Side-chain chemistry at an antibody interface with a YCII-related protein

A surface that mixes charged and nonpolar groups poses a double problem: a binder must compensate the charges it takes away from water while fitting closely against the hydrocarbon beside them. Such a surface, made of helices, strands and loops, was the site on this target, a YCII-related domain-containing protein from Mycobacteriales. The binder was an antibody Fv.

Target sequence: MALFAVEYTYSDATASARDEHRPKHRAWLGDLVEQGTVRATGPWTDGSGALILVDVADEAAARELMAQDPFAQRDLVDAVRITGWNPVMGVFNS

Starting heavy and light chains: VH: QVQLVQSGAEVKKPGSSVKVSCKASGYTYDYYRMHWVRQAPGQGLEWMGIIRTFTRSTYYNQRFKGRVTITADESTSTAYMELSSLRSEDTAVYYCARNDSKTNALQYWGQGTLVTVSS VL: DIVMTQTPLSLSVTPGQPASISCRSSQSVVTDNGVTLLHWYLQKPGQSPQLLIYKVSNRLSGVPDRFSGSGSGTDFTLKISRVEAEDVGVYYCMQNSQEPRTFGQGTKLEIK

Predicted starting complex, target first:
Amino acid sequence: MALFAVEYTYSDATASARDEHRPKHRAWLGDLVEQGTVRATGPWTDGSGALILVDVADEAAARELMAQDPFAQRDLVDAVRITGWNPVMGVFNS
Amino acid sequence: QVQLVQSGAEVKKPGSSVKVSCKASGYTYDYYRMHWVRQAPGQGLEWMGIIRTFTRSTYYNQRFKGRVTITADESTSTAYMELSSLRSEDTAVYYCARNDSKTNALQYWGQGTLVTVSS
Amino acid sequence: DIVMTQTPLSLSVTPGQPASISCRSSQSVVTDNGVTLLHWYLQKPGQSPQLLIYKVSNRLSGVPDRFSGSGSGTDFTLKISRVEAEDVGVYYCMQNSQEPRTFGQGTKLEIK
Repeated sequence: MALFAVEYTYSDATASARDEHRPKHRAWLGDLVEQGTVRATGPWTDGSGALILVDVADEAAARELMAQDPFAQRDLVDAVRITGWNPVMGVFNS
Repeated sequence: QVQLVQSGAEVKKPGSSVKVSCKASGYTYDYYRMHWVRQAPGQGLEWMGIIRTFTRSTYYNQRFKGRVTITADESTSTAYMELSSLRSEDTAVYYCARNDSKTNALQYWGQGTLVTVSS
Repeated sequence: DIVMTQTPLSLSVTPGQPASISCRSSQSVVTDNGVTLLHWYLQKPGQSPQLLIYKVSNRLSGVPDRFSGSGSGTDFTLKISRVEAEDVGVYYCMQNSQEPRTFGQGTKLEIK
């Protein structure tokens, strides 16, 4: 069973806007975590972006889901990469 | 490195449409912002619009009065700009350009596509 | 729309001499968190524009240190300390803070 690794890239130009809209972003992610659709999420430690692991059928489904992110809707995400990921070992393989 | 390769030059009649393509290559993000800029002969740079390929949202410079449509095909890493109801004053070189997250500037430019509108 | 006004529109310089190009924005080009999105481009004859200076004063990698940018508020300056033959072309300032993005009119640099 594959997950998708969604990587966000942020710009320093949008930092204040991200702070302002982060509560809605986190609420939206929190609902998806409760549903099991988002398996893990968090920013990179240097603040340059985020990793979001999603359990969806394919890359197109990952894009459609993550395009609804309040951050994406407000153009606060500079770039996105989506990669299929097979959790062979660890906490995500069940 | 990021490369933007545009479709070839076109000669068009007034009243027709043109669709210019811009293919991105190199190991880059799957989804990004793509801008279109044109330059009439002997004139300055004119920003036409942008697409955010992740959400497909667009913004068009109102100076084009709704004649511009910008689209993207993520499966081919290609963006398109279509300009309709062409006039002779639309004769220009059309560039695609992509911003970089660090610079927040149009850092990567296509080679340009000459569109000539003449009867 | 933010109007970007460049002066002069044309500049003829003896090689080795300095050049200075001014750009004034009709309103602030600073983001809410203090980032100034004012950039400088050079378009050499027959080429696509190329980024020189981003965010007022930062040289892109590979740009010679004879190019410098400065300014604050709505007034910005590009300086070339010693003009060389390869510096010929049209220089544009550009703001990327608001849609529509806007360019200055361009300053044509020629060798005298």

All structures and binding outcomes here came from computation, and none was measured. Residues are numbered sequentially along each chain, not by an antibody convention. Each round was compared with the baseline, the best design up to that point.

Round 1. With lysine in place of heavy Arg33, the modelled complex seemed more tightly bound. In CDR-H1, arginine had formed salt bridges with target Asp75 and Asp78, packed against Asp78 and hydrogen-bonded to the backbone of Asp75. Lysine kept all but the hydrogen bond. Its compact charged tip may have suited these carboxylates better, although the contacts alone did not explain the gain. The change entered the baseline.

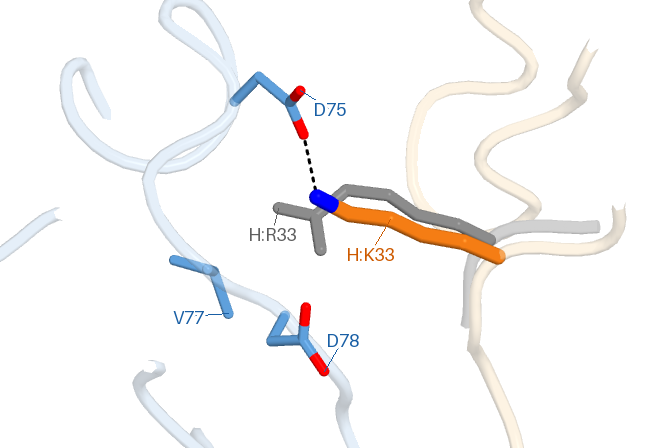
Lysine (orange) in place of heavy Arg33 (gray), with target Asp75, Val77 and Asp78 (blue). Here and below, any dashes link polar atoms that lie close in one sampled model; a bond that most other predictions lack is treated as absent in the text.

Round 2. Valine in place of heavy Phe54 was predicted to make the antibody bind far worse. The CDR-H2 phenylalanine had lain against target Arg63, Met66, Ala67 and Ala72, all helical, and the strand residue Val80. Valine kept the hydrogen bond from its backbone to Arg63 but packed only against Val80. Though nonpolar, it was probably too short to fill this pocket. Phenylalanine stayed.

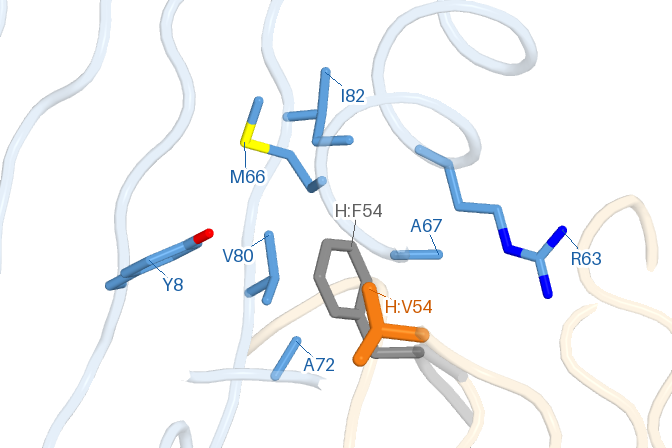
Valine in place of heavy Phe54, with target residues including Arg63, Met66 and Val80.

Round 3. The variant with glutamine in place of heavy Asn99 was improved in predicted binding. This CDR-H3 position only grazed target Asp78, before and after the amide side chain was lengthened. Elsewhere, light Glu99 no longer sat close to the like charge of target Asp75. Reduced repulsion may have helped, but no direct contact accounted for the result. Glutamine was carried forward.

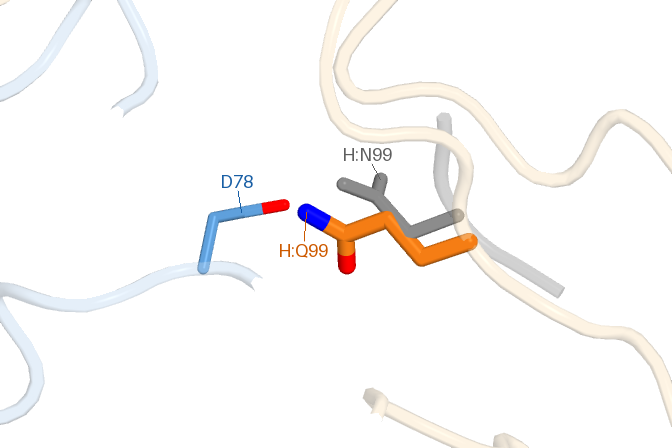
Glutamine in place of heavy Asn99, with target Asp78.

Round 4. For leucine in place of heavy Phe54, the computed verdict was essentially no change in binding. In this baseline the ring touched target Tyr8 as well as its earlier partners. Leucine kept the backbone hydrogen bond to target Arg63 but packed only against Met66 and Val80, and heavy Arg56 lost its packing against Arg63. Reaching Met66, which valine had missed, may have helped leucine suffice. The baseline kept phenylalanine.

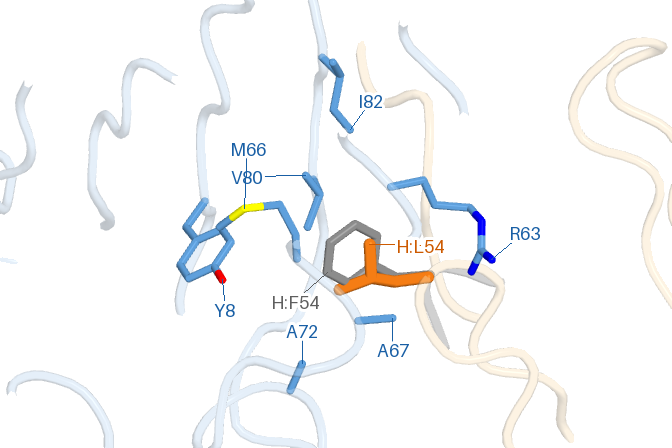
Leucine in place of heavy Phe54, with target residues including Tyr8, Met66 and Val80.

Round 5. The variant with tyrosine in place of light Arg101 and the baseline were predicted to bind about equally. Neither side chain made a lasting contact with the target from this CDR-L3 position, which plausibly explained why exchanging a positive charge for an aromatic ring mattered so little. The change was not adopted in this round.

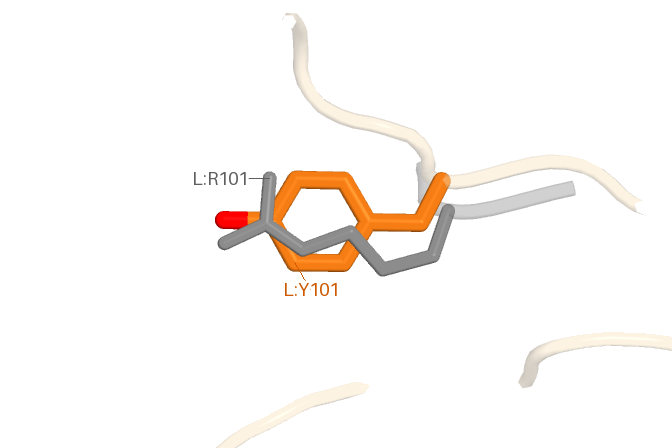
Tyrosine in place of light Arg101, with no target residue near enough to be drawn.

Round 6. With glutamate in place of heavy Tyr31, the modelled complex seemed far more loosely bound. The CDR-H1 tyrosine had hydrogen-bonded to target Glu59 and packed against Arg63, Val80 and Ile82. Glutamate kept the backbone pairing with Val80 and gained a salt bridge with Arg63, but lost Glu59 and Ile82. Heavy Tyr29 and Lys33 also stopped packing against target Thr9 and Asp78, respectively, and heavy Phe54 lost its backbone hydrogen bond. A new ion pair apparently could not repay the loss of the ring and the disturbance around it. Tyrosine stayed.

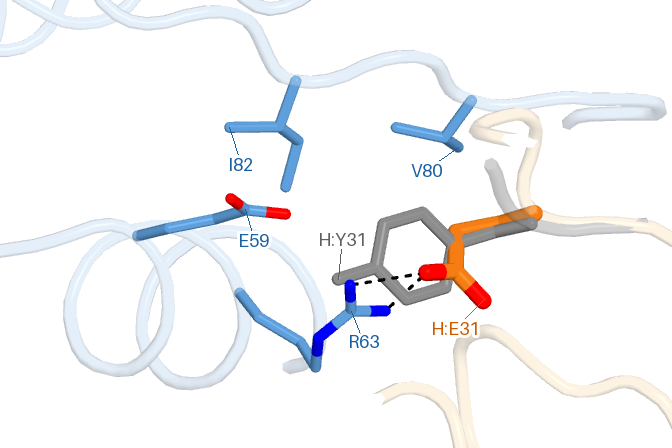
Glutamate in place of heavy Tyr31, with target Glu59, Arg63, Val80 and Ile82.

Round 7. Proline in place of heavy Ser101, together with tyrosine in place of light Arg101, was predicted to make the antibody bind better. Serine had touched and hydrogen-bonded to target Asp78. Proline gave up that bond but packed against both Asp78 and Thr9, and its ring may have stiffened CDR-H3. The light tyrosine again had no stable target contact and had been neutral alone, so proline was the likely source of the gain. Both changes entered the baseline.

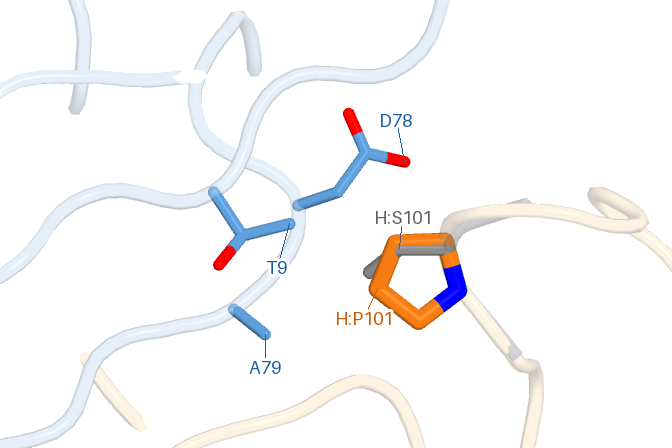
Proline in place of heavy Ser101, with target Thr9, Asp78 and Ala79.

Round 8. The variant with leucine in place of heavy Tyr32 and isoleucine in place of light Val35 was impaired in predicted binding. Either heavy residue merely brushed target Asp78, and either light residue rested against target Asp12 and Ala13. These contacts did not explain the loss, and this round alone could not assign it to either change. Neither was kept.

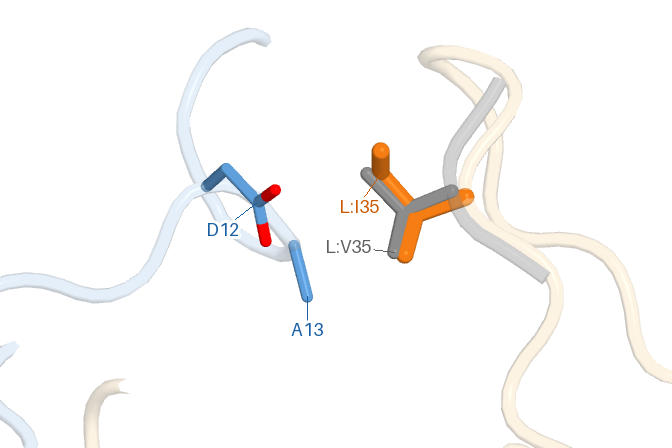
Isoleucine in place of light Val35, with target Asp12 and Ala13.

Round 9. For tryptophan in place of light Asn33, the computed verdict was a loss of binding. The CDR-L1 asparagine had hydrogen-bonded to the backbone of target Asp12 and touched Ser16. Tryptophan lay against Ala15 and Ser16 without that bond. A small amide able to meet the loop backbone seemed more useful here than a broad ring, and asparagine stayed.

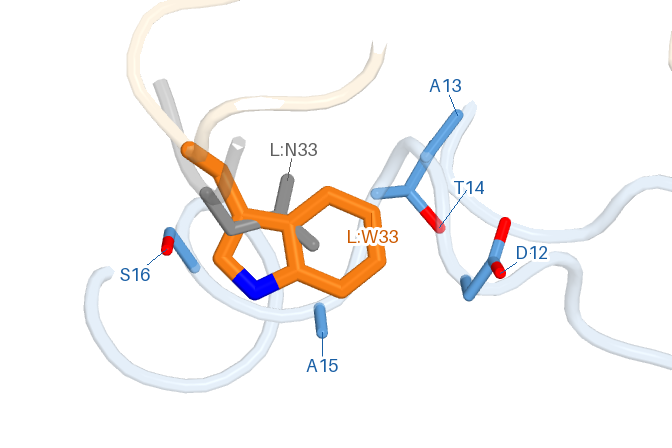
Tryptophan in place of light Asn33, with target Asp12 through Ser16.

Round 10. Set against the baseline, the variant with tyrosine in place of heavy Arg52 and asparagine in place of light Val35 was predicted to bind far more weakly. Tyrosine still touched target Asp75 from CDR-H2 but could not replace arginine's salt bridge. Asparagine kept valine's packing and added a hydrogen bond to the backbone of target Asp12. Elsewhere, heavy Tyr59 gained a hydrogen bond to target Asp75 and light Asn33 reached target Ala13, but the salt bridges from heavy Lys33 to Asp75 and from light Lys55 to Asp12 disappeared. Neutral contacts probably substituted poorly for charge pairing, though the effects of the two changes could not be separated. The baseline stood.

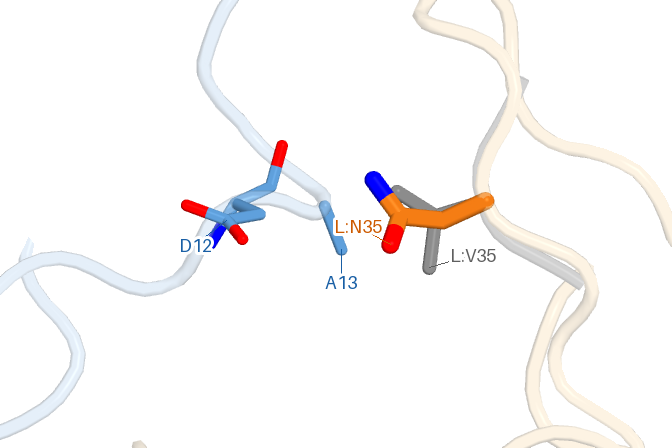
Asparagine in place of light Val35, with target Asp12 and Ala13.

Round 11. With methionine in place of heavy Tyr29 and alanine in place of heavy Thr53, the modelled complex seemed far more loosely bound. Tyrosine had packed against the target strand residues Thr9 and Ala79, while the threonine backbone had hydrogen-bonded to target Arg63. The variant could not be placed reliably on the target, so its contacts were unknown. Lost aromatic packing, an altered CDR-H2 shape or both might have been responsible. Neither change was kept.

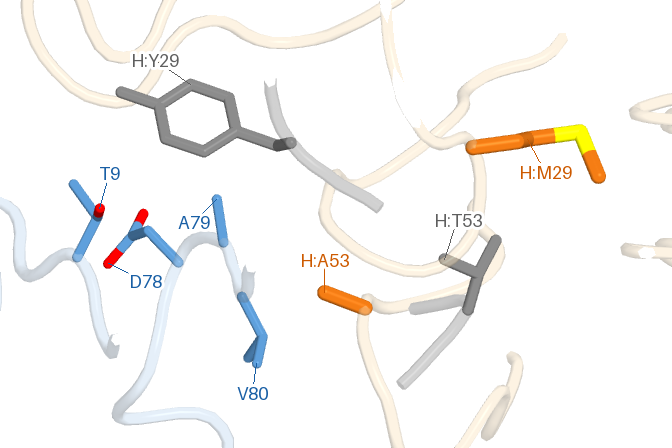
Methionine in place of heavy Tyr29 and alanine in place of heavy Thr53, laid onto the earlier design's pose, with target Thr9, Asp78, Ala79 and Val80.

Round 12. Aspartate in place of heavy Phe54 was predicted to make the antibody bind far worse. The ring had occupied the largely nonpolar pocket around target Met66 and Val80, whereas the variant had no trustworthy bound arrangement. A short carboxylate would presumably leave that space unfilled and be costly to strip of water. Phenylalanine remained.

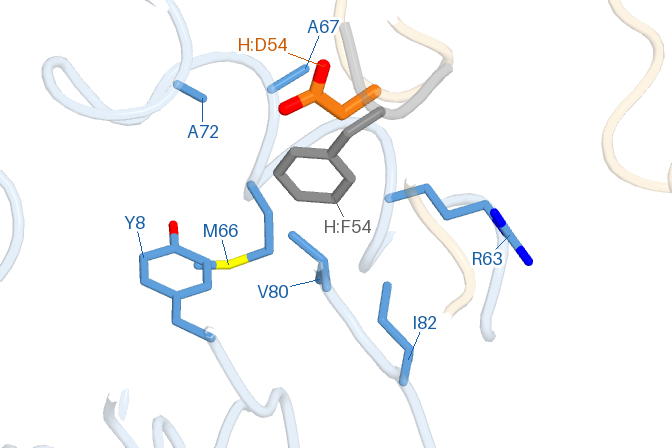
Aspartate in place of heavy Phe54, with target residues including Arg63, Met66 and Val80.

Round 13. The variant with serine in place of heavy Thr55 was impaired in computed binding. Threonine had packed against target Ala67 and Ala72, while serine only skimmed Arg63 and Ala72. Serine retains the hydroxyl but lacks threonine's methyl group, which had probably supplied the fit against the alanines. New packing between heavy Thr28 and target Arg81 did not make up the difference, and threonine stayed.

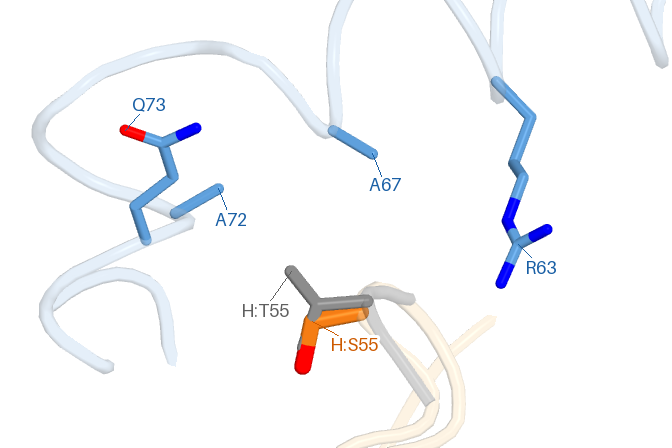
Serine in place of heavy Thr55, with target Arg63, Ala67, Ala72 and Gln73.

Round 14. For methionine in place of heavy Phe54, the prediction was a loss of binding. Of the ring's packing partners, methionine kept only target Met66 and Val80, as leucine had, but it also lost the backbone hydrogen bond to target Arg63. That loss, or the cost of ordering a flexible chain, may have distinguished it from leucine. Valine had kept the bond yet suffered a larger drop, suggesting that filling the pocket mattered more. The baseline was unchanged.

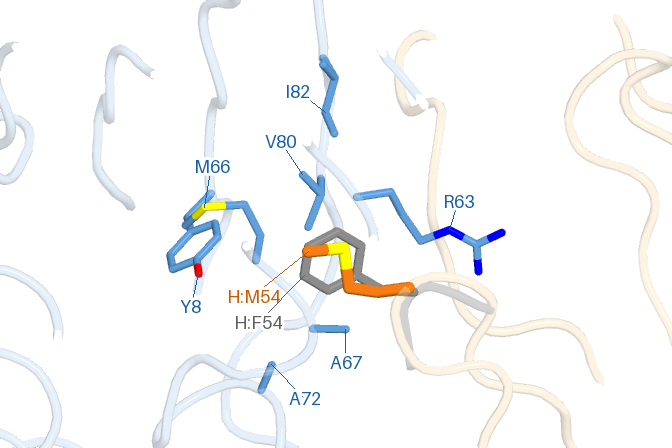
Methionine in place of heavy Phe54, with target residues including Arg63, Met66 and Val80.

Round 15. The variant with isoleucine in place of light Val35 and the baseline were expected to bind about equally. Both side chains packed against target Asp12 and Ala13, so the extra carbon found no new partner, and valine stayed. This result pointed to leucine in place of heavy Tyr32 as the likely liability in round 8, perhaps because that tyrosine supported the shape of CDR-H1.

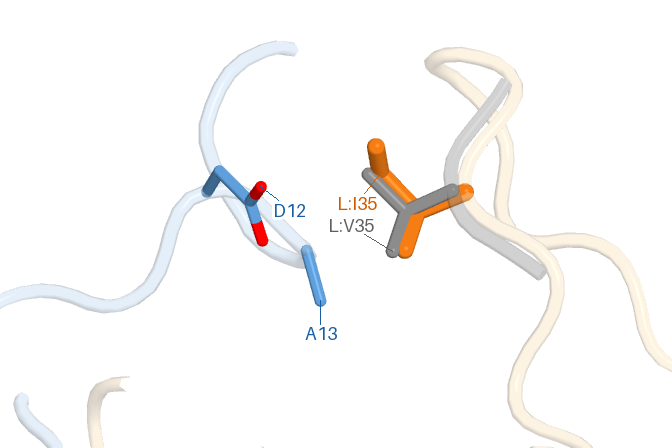
Isoleucine in place of light Val35, beside target Asp12 and Ala13.

Round 16. With glutamine in place of heavy Pro101, the modelled complex seemed more loosely bound. Glutamine still packed against target Thr9 but lost Asp78, while heavy Tyr29 gained contact with target Val80. Of the residues tried here, only proline spanned both Thr9 and Asp78, so its shape or rigidity probably underlay its advantage. Proline was retained.

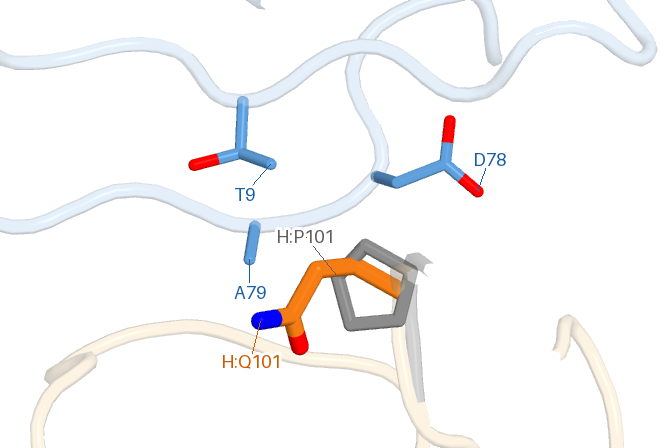
Glutamine in place of heavy Pro101, with target Thr9, Asp78 and Ala79.

The best design overall was the baseline from round 7, carrying heavy Lys33, Gln99 and Pro101 and light Tyr101. It was predicted to bind far better than the start, and its interface was modelled with confidence.

Final heavy and light chains: VH: QVQLVQSGAEVKKPGSSVKVSCKASGYTYDYYKMHWVRQAPGQGLEWMGIIRTFTRSTYYNQRFKGRVTITADESTSTAYMELSSLRSEDTAVYYCARQDPKTNALQYWGQGTLVTVSS VL: DIVMTQTPLSLSVTPGQPASISCRSSQSVVTDNGVTLLHWYLQKPGQSPQLLIYKVSNRLSGVPDRFSGSGSGTDFTLKISRVEAEDVGVYYCMQNSQEPYTFGQGTKLEIK

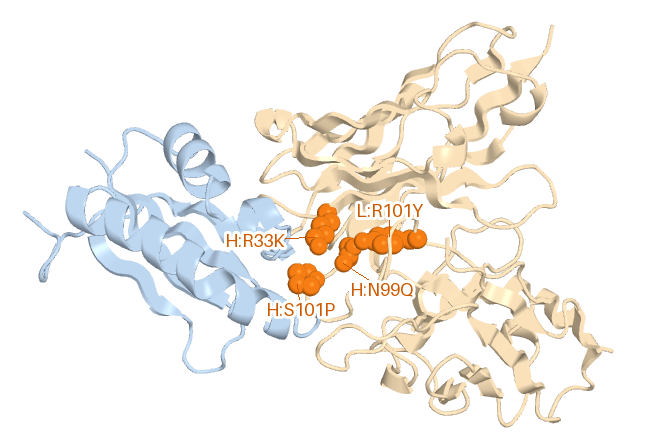
The whole final complex, with the target pale blue, the binder pale orange and the side chains that differ from the start as orange spheres.

The predictions favored a binder with substantial nonpolar side chains against the target's helices and strands. Heavy position 54 called for phenylalanine or leucine near target Met66 and Val80, with heavy Thr55 covering the adjacent alanines. Heavy Tyr31 lay against target Arg63, Val80 and Ile82 and, like heavy Asp30, paired its backbone with Val80. Heavy Pro101 and Tyr29 covered the strand surface around target Thr9.

Around this packing, the favored designs met target aspartates with positive charges: heavy Lys33 at Asp75 and Asp78, heavy Arg52 at Asp75, and light Lys55 at Asp12. The target loop around Asp12 suited a small hydrogen-bonding residue at light position 33 and valine or isoleucine at light position 35. Heavy Gln99, and probably heavy Tyr32, were preferred despite scant contact. The predictions argued against short, flexible or acidic replacements for heavy Phe54, glutamate at heavy position 31, serine at heavy position 55, tryptophan at light position 33, and combinations that traded the aspartate salt bridges for neutral contacts.